Redesigning a helical minibinder against a bacterial DUF3303 protein

The binder covered a surface of the target, a bacterial DUF3303 domain-containing protein, where an exposed strand ran beside a helix. Nonpolar side chains lay between the two, with acidic residues nearby. The binder, a 90-residue miniprotein, laid two helices across this surface.

Target sequence: MLFAIYYEMTPEHRDEVLKRFQKLGDAAPEGMKVVGNWLSVTLLEGWSIVEANDIADLGKLFQSWTDLNVNHITPVFDEDAAHRFLSANKK

Starting binder sequence: SKEEREEILADELENALAGMSRQQRAFRRKYRSGYRAIKKLAESDDADPELVKKLEKDLPKRQAGYFEFQLEQLEEIAALFDALEELAEN

Modelled complex:
């Protein structure tokens, strides 16, 4: 299942977020894949797309960031999944 | 019937997604407003440093609690998606 994470930080936490980001790299838990990650050019918010089969793995990846960030998680369709869902429910 | 079960599950899923969306908007608004209020209080001439410190310590707790609650909602949403998919396949 795909998840979109919108994260935001205060100016006071930005430098620590960037430092931690540069240090850790992308060490996703087993069975999980970071599809992409984008940081806004203001450096105060960002977006990640993650594939996970177990919601607990989202916890392992993002729980440690809750000291610095507010994280908003939304389940999402890719284009093919959206078309399949809409076709199944069109009547 | 199968059609009635599909409708019930689809309604439950729609309600869960709408509820999660409303909570995200509400939390974002309250958190940003609360952060700005704490900063304004800390910068006032008669600031109470112990009150400010208490309020600042609460922000990370709110961030963690909000995240944990979202994980609980996602478990329910994922189960509803799986149930609908299984019902459609049979």
């Amino acid at each position: 299942m795909l998840f979109a994470i919108y994260y935001e930080m205060t100016p006071e936490h930005r430098d620590e977020v960037l430092k931690r980001f540069q240090k850790l790299g992308d060490a996703a838990p087993e069975g999980m894949k970071v599809v992409g990650n984008w940081l806004s050019v203001t450096l105060l918010e960002g977006w990640s797309i993650v594939e996970a089969n177990d919601i607990a793995d989202l916890g392992k990846l993002f729980q440690s960031w809750t000291d610095l960030n507010v994280n908003h998680i939304t389940p999402v369709f890719d284009e093919d999944a959206a078309h399949r869902f809409l076709s199944a429910n069109k009547k | 019937s199968k059609e009635e079960r599909e409708e019930i599950l689809a309604d439950e899923l729609e309600n869960a997604l709408a509820g999660m969306s409303r909570q995200q908007r509400a939390f974002r608004r309250k958190y940003r407003s609360g952060y700005r209020a704490i900063k304004k209080l800390a910068e006032s001439d008669d600031a109470d440093p112990e009150l400010v410190k208490k309020l600042e310590k609460d922000l990370p707790k709110r961030q963690a609690g909000y995240f944990e609650f979202q994980l609980e909602q996602l478990e329910e949403i994922a189960a509803l998606f799986d149930a609908l998919e299984e019902l459609a396949e049979n």

The structures and effects on binding described here were computed, and are presumably sensible estimates, but none was measured. Each mutant was made from the best design so far, called the working design, and compared with it. Substitutions always refer to the binder, and target residues are identified as such.

The first mutant, K39V, Q70E and L71M, ranked far worse. Binder K39 had formed a salt bridge with target E12, Q70 had hydrogen-bonded to the backbone of target N71 and I73, and L71 had rested against target I55. Valine cannot form a salt bridge, and glutamate lacks glutamine's hydrogen-bond donor. No reliable complex emerged, however, so the substitutions could not be judged separately.

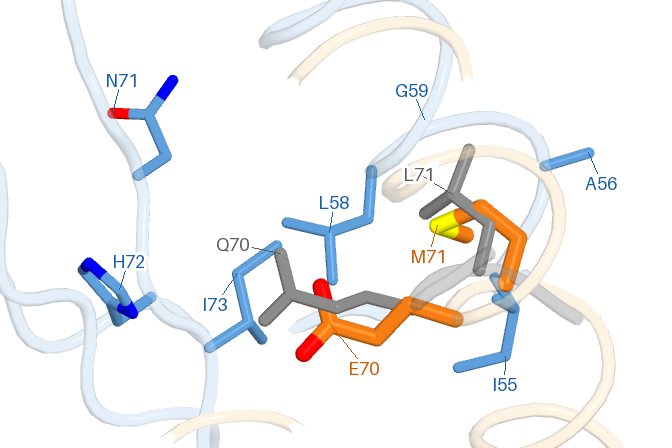
L71M and Q70E near target I55, N71 and I73, with old side chains gray, new ones orange and target residues blue. Here and below, any dashes link polar atoms that lie close in one sampled model; only those that persist from model to model count as bonds in the text.

P60Q with Q70G was predicted to impair binding severely, again leaving the binder's placement uncertain. Binder P60 had lain against target D67. Glycine at 70 removed the amide that bonded to the target strand and is also a poor helix former, although the proline's replacement may have contributed.

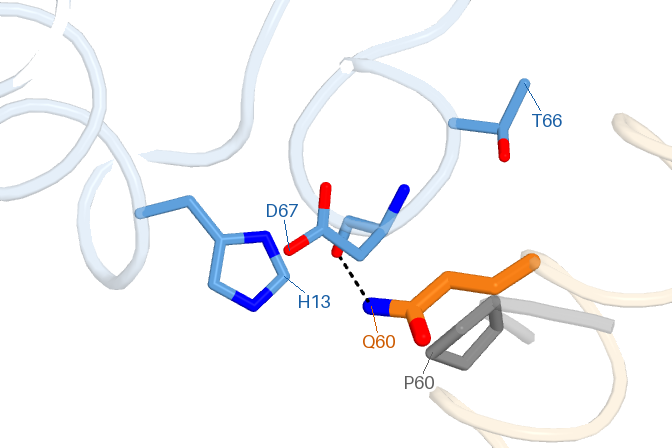
P60Q beside target T66 and D67.

Predicted affinity fell sharply with Q24R, E68M and L71Q. Binder Q24 had hydrogen-bonded to the backbone of target I73, and E68 to target Q63. Methionine could not plausibly replace the latter bond, and glutamine at 71 brought a polar group to the site beside target I55. Without a dependable model, these remained possible explanations.

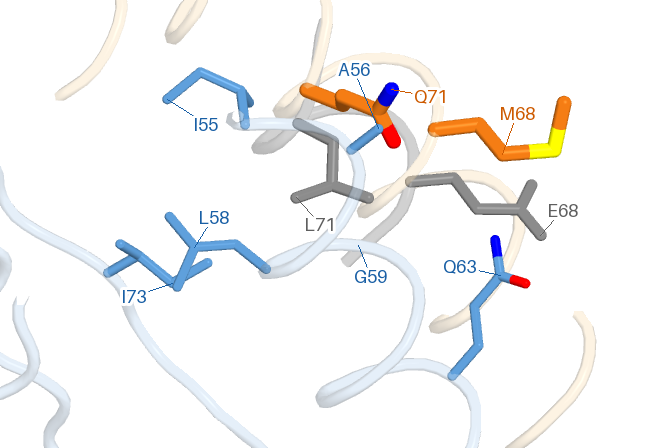
L71Q and E68M with target I55, G59 and Q63.

The mutant carrying E7R and A88Q ranked better and became the working design. Neither original residue had made a lasting contact. Binder R7 now hydrogen-bonded to the backbone of target K91, Q88 grazed target A88 and N89, and R28 gained packing against target H72. Longer polar side chains may have helped by reaching the target's C-terminal end.

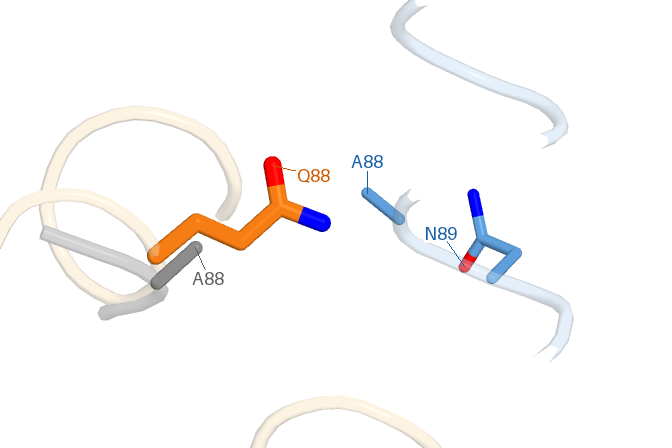
A88Q in the binder, next to target A88 and N89.

With M20G, the modelled interface deteriorated. The methionine had only brushed target I73, and glycine made no steady contact. Binder A10 gained packing on the target's C-terminal helix, but R28 lost its hydrogen bond to target Y6 and its salt bridge to target E8. Glycine may have loosened the first helix, with effects beyond its own site.

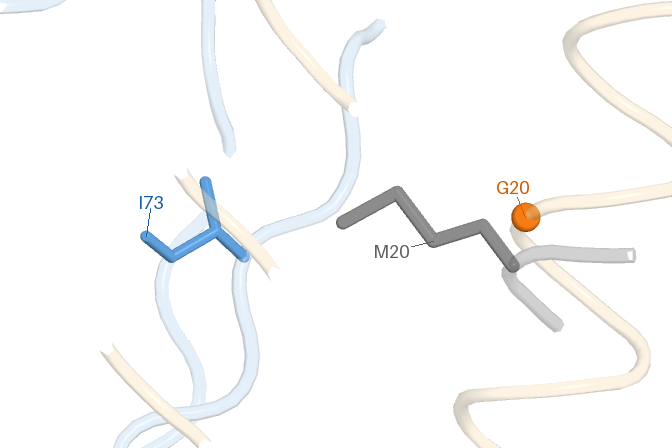
M20G near target I73.

A64K was predicted to improve binding and was carried forward. Lysine, like alanine, made only glancing contact with target Q63 and T66, so the contacts did not explain the gain.

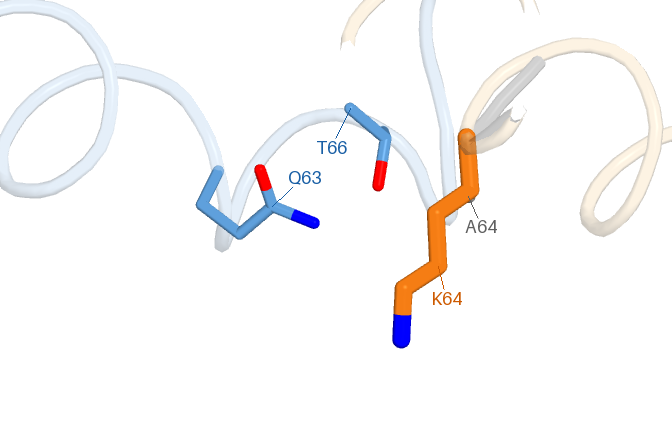
A64K alongside target Q63 and T66.

Combining R28K with L74F lowered predicted affinity greatly. Lysine at 28 still lay against target H72 but lost arginine's interactions with target Y6 and E8. Phenylalanine at 74 kept leucine's contacts with target F3, I55, I73 and P75, and also reached target L58. Binder F27, Q63 and Y66 lost packing around target N69 and V70, however, while A10 and E14 gained contacts near the target's C-terminus. The bulky ring may have shifted the binder.

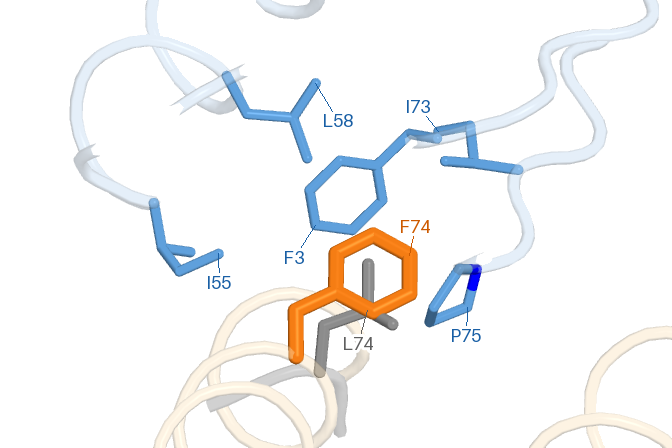
L74F among target F3, I55, L58, I73 and P75.

L13F, L71I and Q88S together ranked worse. Phenylalanine at 13 packed against target F85, which leucine had scarcely reached, and isoleucine at 71 touched target G59 as well as I55. Serine at 88 lost a hydrogen bond that glutamine now made to target N89. That loss, or the poorer helix propensity of isoleucine, may have outweighed the added packing.

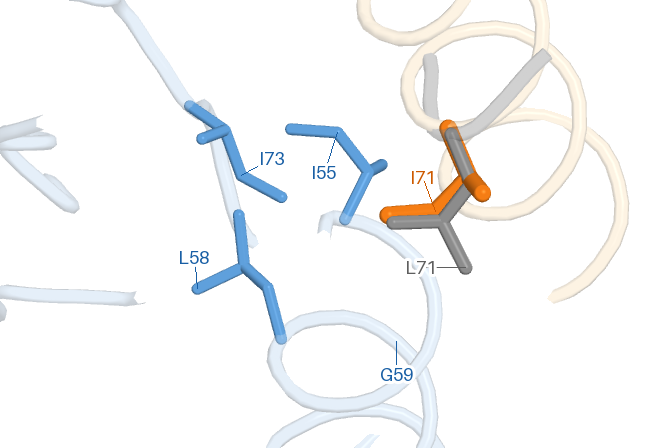
L71I with target I55 and G59.

The modelled interface deteriorated badly with Q24L and I77M, and no convincing binding arrangement was found. Leucine could not supply the side-chain hydrogen bond from binder position 24 to the backbone of target I73. Binder I77 had only skimmed target P75, which made the lost bond the likelier, though unproven, cause.

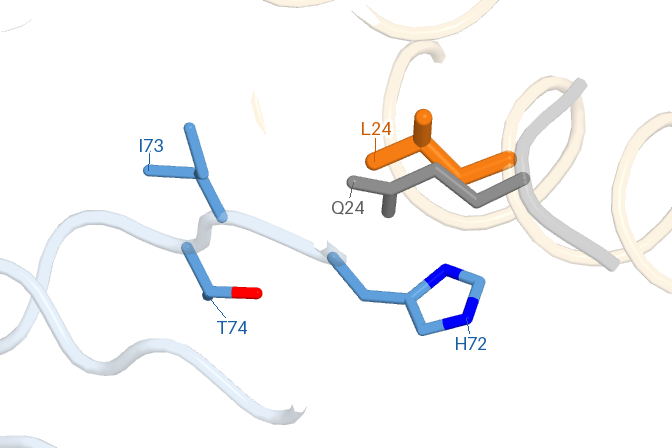
Q24L beside target H72, I73 and T74.

Q24K with K39Y also ranked far worse. Lysine at 24 kept the bond to the backbone of target I73 and added one to target T74. Tyrosine at 39 gave up the salt bridge to target E12, and binder Y35 lost its hydrogen bond to that same glutamate. Losing this hold on the acidic site was a plausible cause, though lysine at 24 may also have been unsuitable.

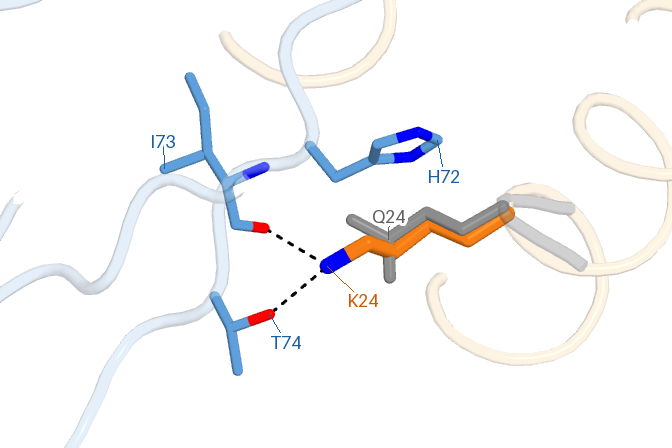
Q24K with target I73 and T74.

For Y66L and F81M, predicted affinity dropped steeply. Binder Y66 had packed against target V70 and H72 and hydrogen-bonded to the histidine, a dual role that leucine cannot fill. Binder F81 had contacted target M1, F77 and F85. The new complex was too uncertain to show which loss mattered.

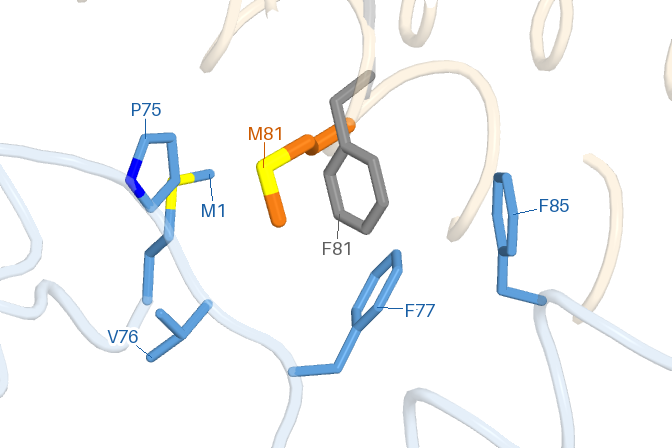
F81M near target M1, F77 and F85.

Q24M and F81N were together predicted to weaken binding greatly. Methionine at 24 packed against target H72 and I73 but made no bond to the backbone. Asparagine at 81 retained only the contact with target M1. Binder Q70 also lost packing on target I73, while A10 gained contacts with the target's C-terminal helix.

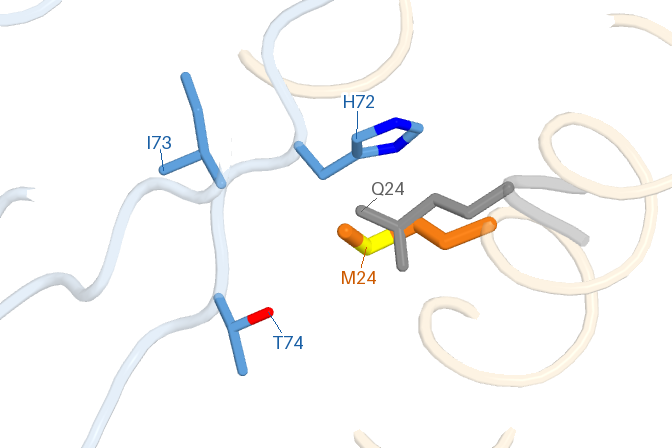
Q24M against target H72 and I73.

The modelled interface improved with D11N, K39R and F81N, and this mutant became the working design. Binder N11 lightly touched target N89, R39 preserved the salt bridge to target E12, and N81 again contacted only target M1. Binder A10 gained packing on target F85 and A88, and L17 on target P75, although F27 and Q70 lost some. No single substitution could be credited, but F81N was evidently tolerable here, pointing to Q24M as the likelier problem in the preceding mutant.

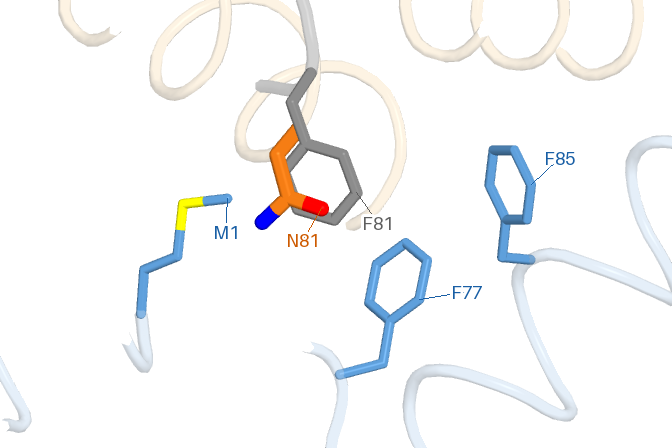
F81N with target M1, F77 and F85.

I8A, E14G and E43D left predicted affinity essentially unchanged, and were not retained. Binder positions 8 and 43 made no stable target contact before or after. Position 14 lost a faint contact with target N89 and kept one with target F85. Such peripheral residues apparently contributed little.

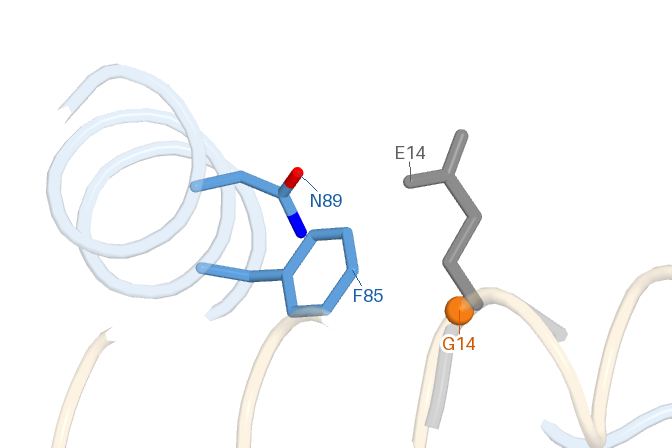
E14G near target F85 and N89.

The mutant with R7Q and R28K ranked about level with the working design, which was kept. Glutamine at 7 exchanged packing on target K91 for hydrogen bonds to target N89 and the backbone of target K90. Lysine at 28 stayed against target H72 but lost the salt bridge to target E8. Either that bridge was dispensable or the new bonds compensated. This cast more suspicion on L74F in the earlier pairing, although the background differed.

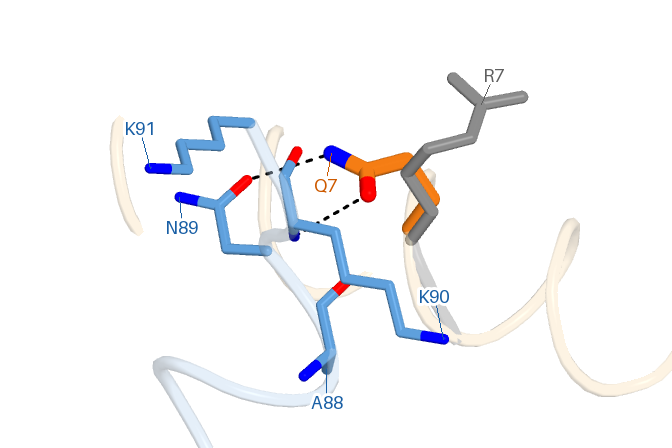
R7Q beside target N89, K90 and K91.

E14D, R39H and K64S were predicted to impair binding heavily. Aspartate at 14 packed on target F85, serine at 64 hydrogen-bonded to target Q63, and binder F27 and F67 gained contacts. Histidine at 39, shorter and usually uncharged, hardly reached target E12. The lost salt bridge and the removal of the favorable K64 were both plausible causes.

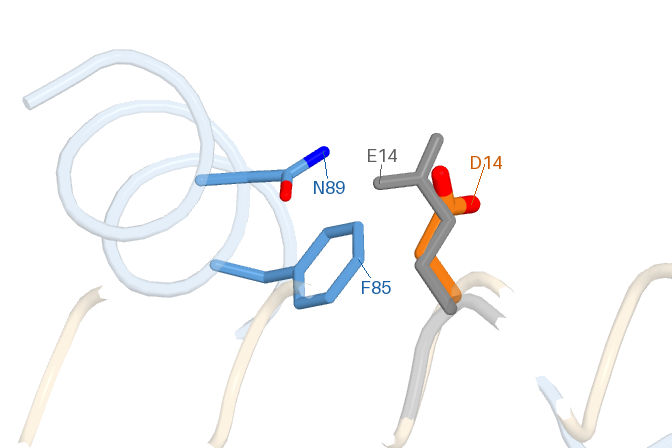
E14D with target F85 and N89.

The best design overall carried E7R, D11N, K39R, A64K, F81N and A88Q. It ranked far better than the starting binder, and its interface was modelled with confidence.

Final binder sequence: SKEERERILANELENALAGMSRQQRAFRRKYRSGYRAIRKLAESDDADPELVKKLEKDLPKRQKGYFEFQLEQLEEIAALNDALEELQEN

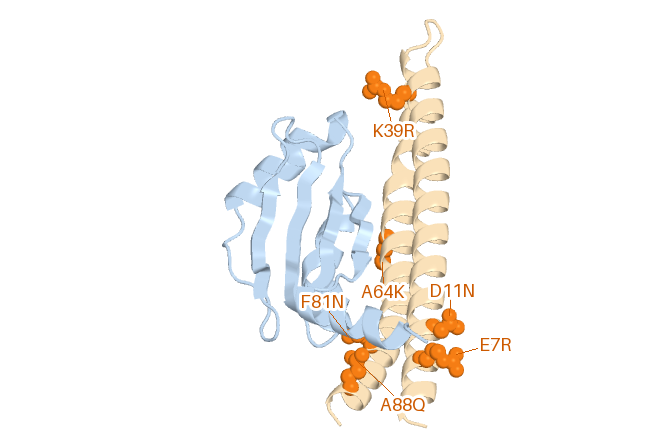
The final complex, with the target pale blue, the binder pale orange and the side chains that differ from the start as orange spheres.

The predictions favored a binder with hydrogen-bonding side chains along the target strand: glutamines at 24 and 70 for the backbone of target I73 and N71, and tyrosine at 66 for target H72. Beside these, binder F67, L71 and L74 covered the nonpolar patch around target I55, F62 and I73. Target E12 was best served by lysine or arginine at 39, supported by binder Y35. At the margins, lysine was preferred to alanine at 64, and long polar residues at 7 and 88 suited the target's C-terminal end, while position 81 did not need an aromatic ring.

The predictions argued against glycine at 20, replacing either glutamine, removing the positive charge at 39 and adding bulk at 74. Apart from the glycine, these warnings came from combined substitutions and so remained inferences. Extra packing did not reliably raise predicted affinity, especially when polar interactions were lost along with it.